# A minibinder against an actinomycete NmrA family protein

The binder covers a mixed surface on an NmrA family protein from Actinomycetes. Aromatic side chains from the target's helices form a hydrophobic patch, flanked by a cluster of charged residues and by the stretch leading to the C terminus.

Target sequence: MSAFPKIFVAGATGLLGGQIVKALLDRGAPVRALVRPGADEEKKRSLTALGSDRLELVEGDITDPAERLAEAVGDATTVISAVQGGPDVIVDGQANLLRAAEKAGARRFIPSDFAFDLTKLDDGDNFMIDWRRQAAAARAGSPLDVISVLNGAFYEVMTGFMGLIDWEQGTLSHWGDPDQPLDLTSVADTAAYTAAVALDPAATGTLRFAGEVMSMRQFHDAVQRGSGRTLELRHLGTSDDLRAEIARQAAVAQNPFDYVALQYQWCMVSGKAKFDRLDNERYPDVTPVSMTDFVRATSPAH

Starting binder, 75 residues: MNEKFKKFMEKLREERKKQVFKPYSEIEDFADELEKLFKKFLKENKVDEEEARFFAFQFQNELMKFRIQGLFDEK

In silico complex, binder last:
Amino acid sequence: MSAFPKIFVAGATGLLGGQIVKALLDRGAPVRALVRPGADEEKKRSLTALGSDRLELVEGDITDPAERLAEAVGDATTVISAVQGGPDVIVDGQANLLRAAEKAGARRFIPSDFAFDLTKLDDGDNFMIDWRRQAAAARAGSPLDVISVLNGAFYEVMTGFMGLIDWEQGTLSHWGDPDQPLDLTSVADTAAYTAAVALDPAATGTLRFAGEVMSMRQFHDAVQRGSGRTLELRHLGTSDDLRAEIARQAAVAQNPFDYVALQYQWCMVSGKAKFDRLDNERYPDVTPVSMTDFVRATSPAH
Amino acid sequence: MNEKFKKFMEKLREERKKQVFKPYSEIEDFADELEKLFKKFLKENKVDEEEARFFAFQFQNELMKFRIQGLFDEK
């Protein structure tokens, strides 16, 4: 029997959302997970295998009418959005989910912010973060207690999407000051922290968590230690040089995907989105994995 | 095995190039189908647990790239 009120999770089949559901169930919380119609039966089965006694799957989409979403939210007191997508999902969909949460009588909302400190950025710094900033503006004035969880950059992004590591060439390439501290957290630890926040009735405001704070130089060391490989550290230019490079690519890009990873790197290496303080100590039982251990588990075998 | 996996991933990249996702939510159906193909690849090639973890990480990273690309699909 759970001692906790019910938690509703949108985006539950996504990378982060699925891990949030798991972390909540591991803590004994009852969870109602929103799954889209036509979701893979194997993904639904993976969710139910986590702790079927306390997990309920509800079919729906965050773009459904707010009244129908409110029925899906039901008696949940906390609504977590772990959705991913474009502005139709991040801006409009989350606004719709917030309205549904209000109609259902929920008290707390955790939006899909999950980023470095987007409150310190300006429009145009990163167009995907601009959508999250727009969503934040749209939820101002809500009667719900909105708790924003910020995690820095995912370890998974640093070792993958951002394109820093070339295992074949044996290089790690970056822009900006190699000693600029970066706030980094694995997806799993972001999920663990979010679950702790969701189950803490006193949690409020913006909470900033980092699994490790490390510079590019320290990241390079951690990648070498974790992988057992020697990588040449390549410095491509200053953060101002990076901003100029982003502008050059944006001027000729046919798809913004071509430069969005550079915008993410700029937000980090410029220091503009750096956390001014950490809220790790609020939940000291959330023990993050080191970057070294993360790389050891996920790098190619030698 | 690395060469078989590289060829598998190249096929997925080629299949991705043929797709335009509008509304964006349709990319999740595509991603689900690719996950089925990946699981089939692991089973048919009898990939061991350690190697499967490494391939899964690379596969999930590629799906992230596909999703981000899909935000900007034309048409």
């Amino acid at each position: 029997m759970s001692a906790f009120p019910k938690i509703f999770v949108a985006g539950a089949t996504g990378l982060l959302g699925g891990q949030i559901v798991k972390a909540l169930l591991d803590r004994g919380a009852p969870v109602r997970a929103l799954v889209r119609p036509g979701a893979d039966e194997e993904k639904k089965r993976s969710l139910t295998a986590l702790g079927s006694d306390r997990l309920e799957l509800v079919e729906g989409d965050i773009t459904d009418p707010a009244e129908r979403l409110a029925e899906a939210v039901g008696d949940a007191t906390t609504v977590i959005s772990a959705v991913q997508g474009g502005p139709d999902v991040i801006v409009d969909g989350q606004a719709n989910l917030l309205r549904a949460a209000e109609k259902a009588g929920a008290r707390r909302f955790i939006p899909s912010d999950f980023a470095f400190d987007l409150t310190k950025l300006d429009d145009g710094d990163n167009f995907m973060i601009d959508w999250r900033r727009q969503a934040a503006a749209a939820r101002a004035g809500s009667p719900l207690d909105v708790i924003s969880v910020l995690n820095g950059a995912f370890y998974e992004v640093m070792t993958g999407f951002m394109g820093l590591i070339d295992w074949e060439q044996g290089t790690l390439s970056h822009w900006g000051d190699p000693d600029q501290p970066l706030d980094l957290t694995s997806v799993a630890d972001t999920a663990a922290y979010t679950a702790a926040v969701a189950l803490d009735p006193a949690a409020t405001g913006t909470l900033r968590f980092a699994g490790e704070v490390m510079s590019m130089r320290q990241f390079h060391d951690a990648v070498q230690r974790g992988s057992g490989r020697t990588l040449e550290l390549r410095h491509l230019g200053t953060s101002d040089d990076l901003r100029a490079e982003i502008a050059r690519q944006a001027a000729v890009a046919q798809n913004p995907f071509d430069y969005v990873a550079l915008q993410y790197q700029w937000c980090m290496v410029s220091g503009k989105a750096k956390f001014d303080r950490l809220d790790n100590e609020r939940y000291p039982d959330v023990t993050p994995v080191s970057m070294t251990d993360f790389v050891r588990a996920t790098s190619p075998a030698h | 095995m690395n060469e078989k996996f590289k060829k598998f991933m190249e096929k997925l990249r080629e299949e991705r190039k043929k797709q335009v996702f509008k509304p964006y939510s349709e990319i999740e159906d595509f991603a689900d189908e690719l996950e089925k193909l990946f699981k089939k690849f692991l089973k048919e090639n009898k990939v061991d647990e350690e190697e499967a973890r490494f391939f899964a990480f690379q596969f999930q990273n590629e799906l992230m790239k596909f999703r981000i690309q899909g935000l900007f699909d034309e048409k």

Binder helix 3 supplies the hydrophobic contacts, while helix 2 faces the charged cluster. Each step makes substitutions in the running best binder and is compared with it. All structures and binding effects here are computed, and only experiments could confirm them.

## The helix 3 face and its neighbours

Step 1 combines E50→V and F54→I and is predicted to be deleterious. In the starting design, binder E50 only grazes target A301, while binder F54 rests against target S299 and P300. The variant cannot be placed reliably on the target. Losing a ring that suits proline may be responsible, but the two substitutions are not tested apart.

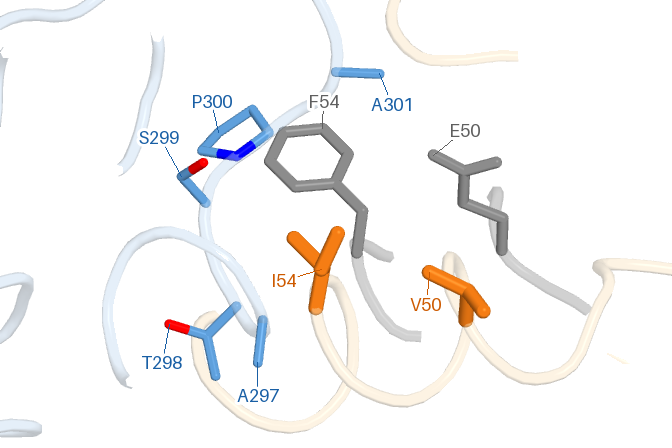
Binder F54→I and E50→V near target S299, P300 and A301, with old side chains in gray, new ones in orange and target residues in blue. Dashes in these pictures mark polar contacts in a single prediction; some don't hold up in repeat predictions, and the text doesn't count them.

With D32→T, F54→V and F72→A, step 2 underperforms in silico. Binder D32 had formed a salt bridge with target K43, and binder F72 had nestled among target F127, W131, N255, P256 and F257. No dependable binding mode remains, plausibly because a charge and two large rings disappear together.

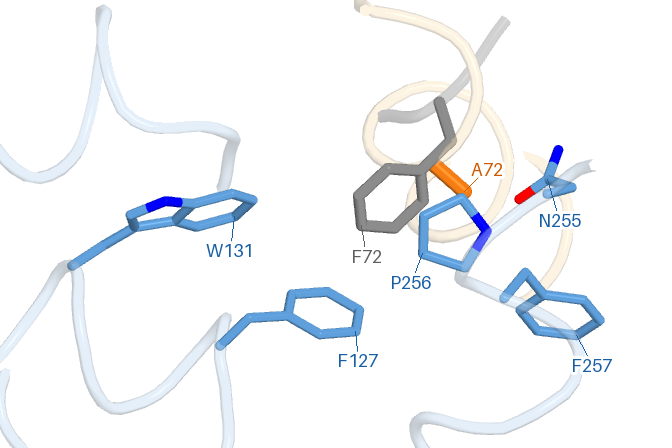
Binder F72→A, overlaid on the earlier pose, with target F127, W131, P256 and F257.

Step 3 introduces F57→L, N61→A and K65→I, giving what is expected to be a weaker binder. Binder F57 had touched target E156, F294 and T298, binder N61 had hydrogen-bonded to the backbone of target F161, and binder K65 had lain along target F161 and F257. The variant's placement is uncertain, and no single change can be blamed.

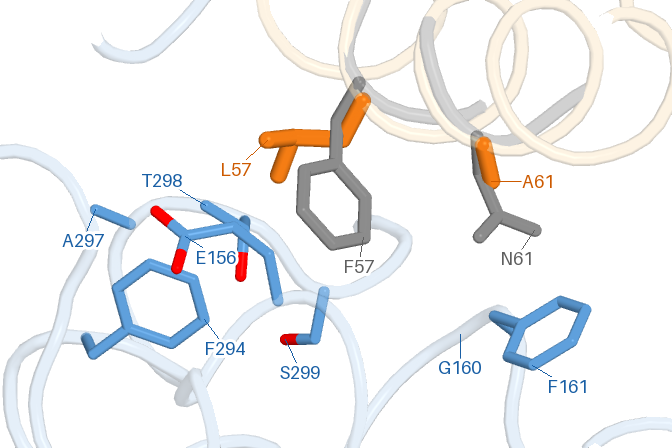
Binder F57→L and N61→A, overlaid on the earlier pose, with target E156, G160, F161, F294 and T298.

Y24→F, E35→K and F72→W, in step 4, are together predicted to be deleterious. Binder Y24 had no persistent contact, but binder E35 had paired with target K43, which a lysine would probably repel. Tryptophan may also be too bulky for binder position 72, though there is no trustworthy pose to support either idea.

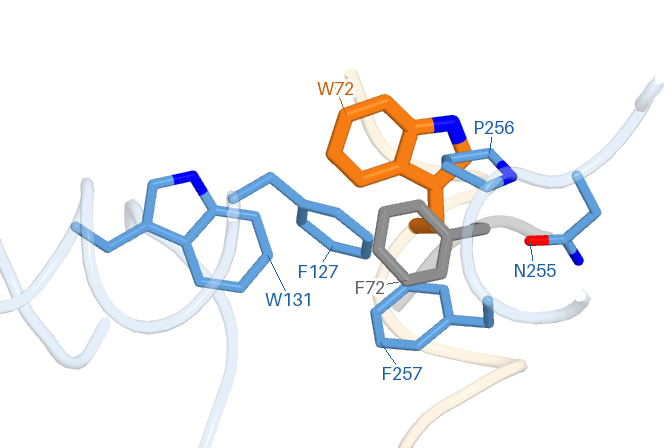
Binder F72→W among target F127, W131, P256 and F257.

Step 5 makes only I68→L and underperforms in silico. Binder I68 sits against target F161 and F257, whereas the leucine variant finds no convincing fit. Both side chains are hydrophobic and equal in size, so shape appears to matter here. The starting design remains the running best.

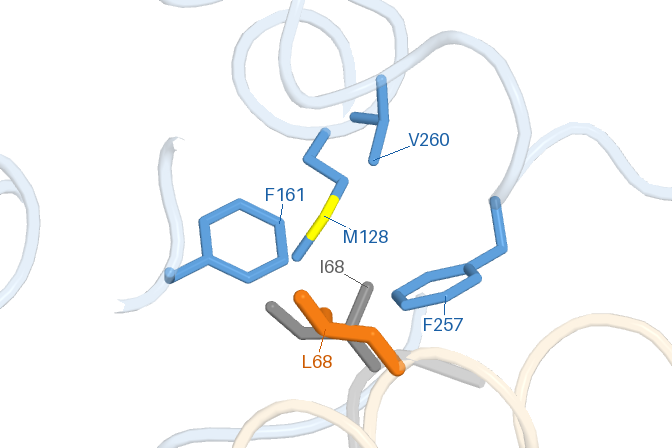
Binder I68→L beside target M128, F161, F257 and V260.

## Around target T159 and G160

Step 6 pairs N61→A with Q69→E and outperforms the running best in silico. Binder N61 had pressed on target G160 and bonded to the backbone of target F161; alanine just brushes target T159 and G160. Binder E69, like the glutamine, lies against target F257.

The binder shifts, bringing its Y24 onto target Q84 and its F54 onto target R229. Binder R67 moves away from the like charge of target K43, although binder D29 approaches target D40 and the salt bridge from binder K39 to target E42 is lost. A smaller residue at 61 may let the helix settle differently, but alanine also featured in step 3, and its own contribution is unknown. Both substitutions are carried forward.

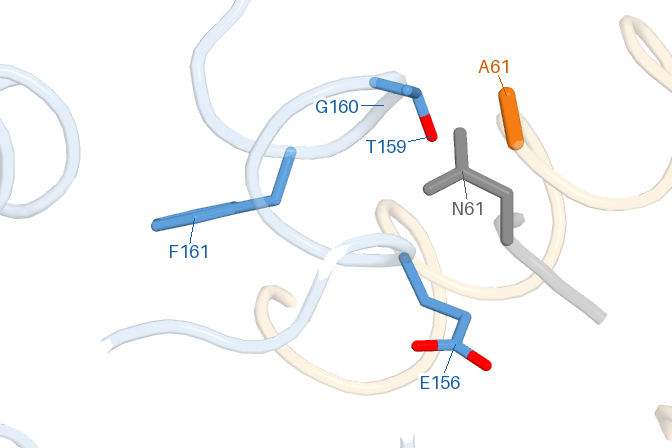
Binder N61→A next to target E156, T159, G160 and F161.

S25→A, D48→P and F57→H follow in step 7, and the result is expected to be a stronger binder. Binder F57 had by now been leaning on target T159, W167 and V295. Histidine instead touches target T159, F294 and T298 and hydrogen-bonds to both the side chain and backbone of T159, which phenylalanine cannot do.

Binder A25 stays against target R36 without the serine's hydrogen bond, and binder loop position 48 makes no lasting contact before or after. The pose moves again, and binder D29 trades its closeness to target D40 for a salt bridge with target R36. All three substitutions join the running best.

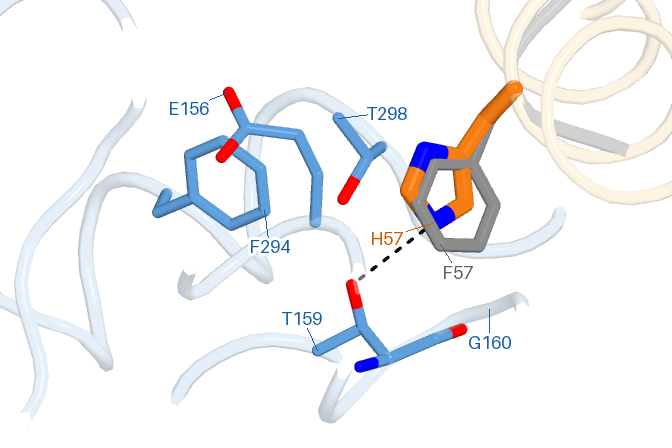
Binder F57→H, with the old binder overlaid on the new pose, near target T159, G160, F294 and T298.

## The aromatic patch and the charged cluster

Step 8, comprising F54→A, I68→W and E69→L, is predicted to be strongly deleterious. Binder F54 had covered target W167, S299 and P300, binder I68 had fitted against target M128, F161 and F257, and binder E69 had also met F257. The variant has no reliable pose. A gap at 54 and crowding at 68 are both plausible causes.

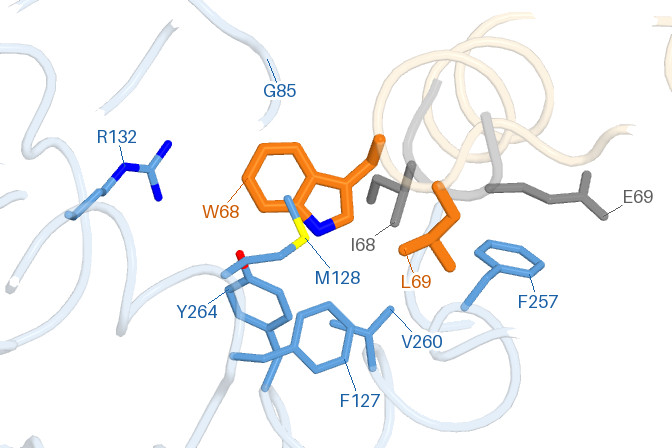
Binder I68→W and E69→L, overlaid on the earlier pose, with target F127, M128, F257 and V260.

In step 9, Y24→T, D32→Q and E69→N yield what is expected to be a much weaker binder. Binder Y24 had lain across target Q84, G85 and V89, and binder D32 had formed salt bridges with target R36 and K43. Glutamine lacks that charge, and the shorter residues at 24 and 69 may not reach their partners. The modelled complex is too uncertain to distinguish these effects.

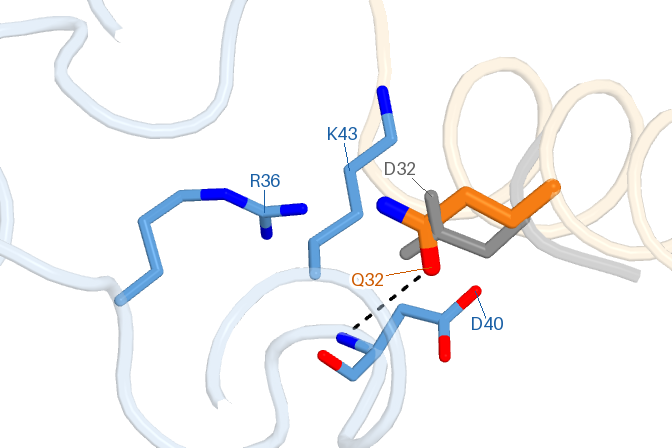
Binder D32→Q facing target R36, D40 and K43.

## The N-terminal half of helix 3

Step 10 changes only E51→Q and underperforms in silico by a wide margin. Neither residue keeps a contact with the target, so the contacts do not explain this result.

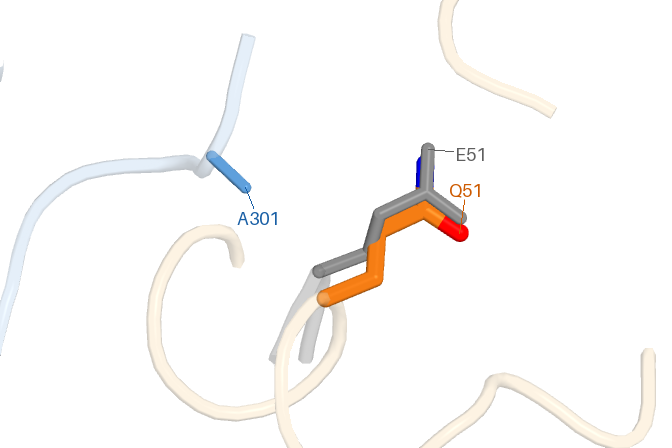
Binder E51→Q with target A301.

A61→W, in step 11, is predicted to be highly deleterious. Binder A61 sits directly on target G160, and with tryptophan no credible arrangement emerges. Glycine lets a helix approach closely, which probably leaves no room for an indole ring.

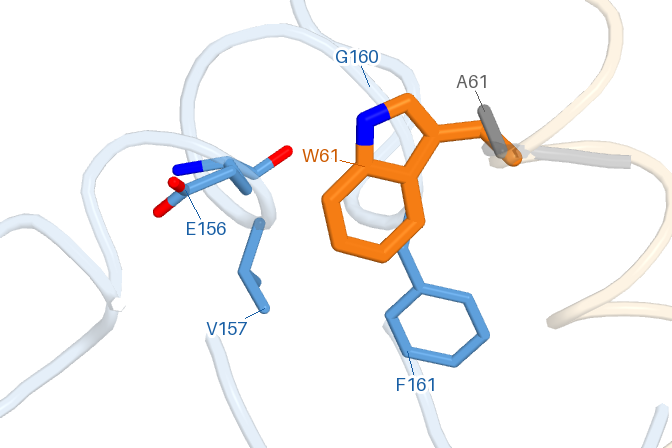
Binder A61→W beside target E156, V157, G160 and F161.

Step 12 makes the reversal H57→F, and a far weaker binder is expected. Phenylalanine cannot supply the hydrogen bonds to target T159, and the binder no longer has a well-defined position. This isolates one substitution from step 7 and suggests that, in this background, the site needs a ring with polar atoms. The step 7 design is still the running best.

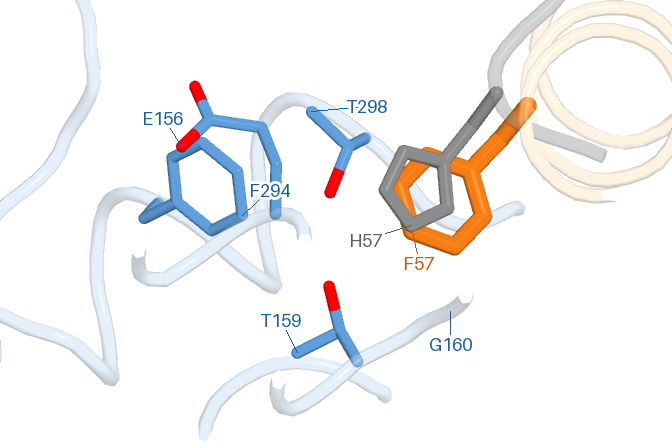
Binder H57→F near target T159, G160, F294 and T298.

## The periphery of the interface

Step 13 applies P23→T and outperforms the running best in silico. The position lies in the binder loop just before helix 2, and neither residue consistently touches the target. Replacing proline might relax the backbone beside binder Y24, but the contacts offer no explanation. The substitution is kept.

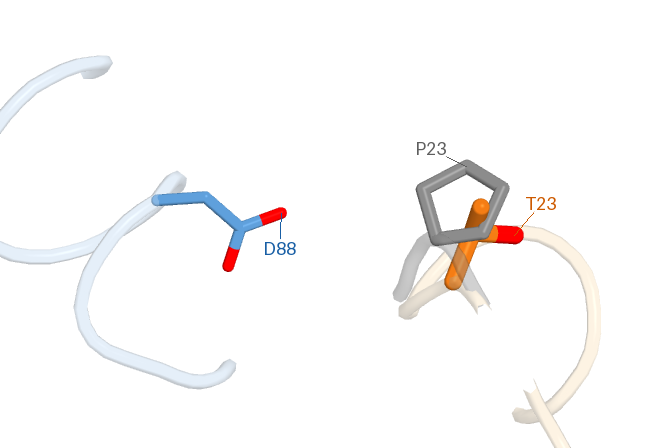
Binder P23→T with target D88.

For step 14, L37→K and E62→L are jointly predicted to be deleterious. These binder positions, in helices 2 and 3 respectively, have no stable target contact in either design. An effect on the binder's own fold is possible but unproven, and both substitutions are dropped.

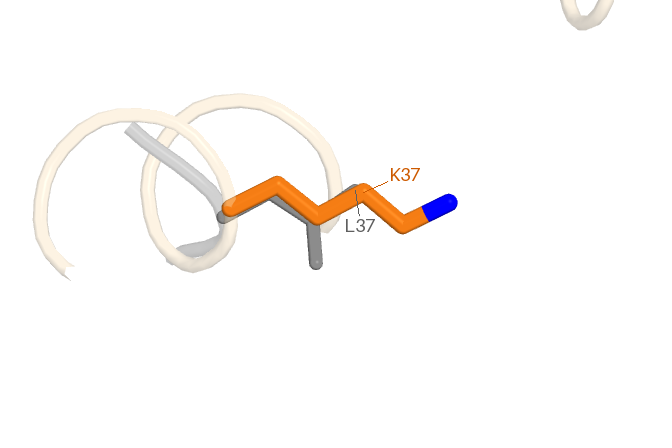
Binder L37→K, with no target residue near enough to draw.

## The whole interface

The best design overall comes from step 13. It carries P23→T, S25→A, D48→P, F57→H, N61→A and Q69→E, and is expected to be a much stronger binder than the start, with a confidently modelled interface.

Final sequence: MNEKFKKFMEKLREERKKQVFKTYAEIEDFADELEKLFKKFLKENKVPEEEARFFAHQFQAELMKFRIEGLFDEK

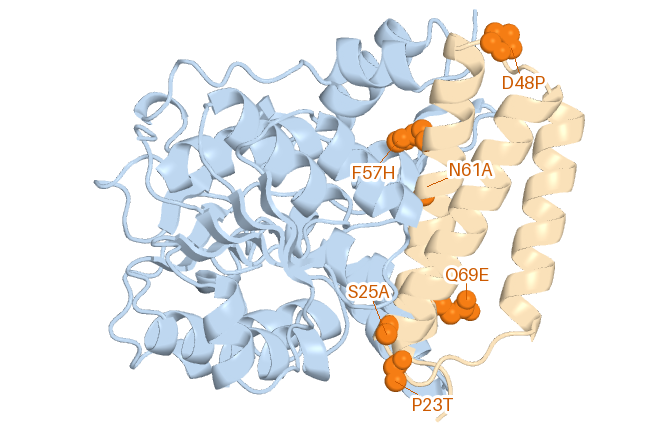
The final complex, with the target in pale blue, the binder in pale orange and side chains that differ from the start as orange spheres.

The predictions favor a closely fitted hydrophobic face on helix 3. Binder I68 meets target M128, F161 and F257, binder F72 meets target W131, P256 and F257, and binder F54 covers target W167 and the C-terminal stretch. Binder M64 and L71 extend this face but are never varied. Single substitutions give the clearest support for isoleucine at binder position 68, a hydrogen-bonding histidine at 57 against target T159, and a small residue at 61 over target G160.

On helix 2, the favored design places binder Y24 on target Q84 and G85. Acidic binder residues meet the target's basic ones, E28 and D29 pairing with R36, and D32 and E35 with K43, while binder K36 and K39 pair with target D40 and E42. The evidence here is less direct, resting on modelled contacts and combined substitutions.

The predictions argue against shrinking the binder's contacting aromatic rings, adding bulk at 61, reshaping 68, or removing the acids that face the charged cluster. They also favor keeping binder T23 and E51, even though neither makes a lasting contact with the target.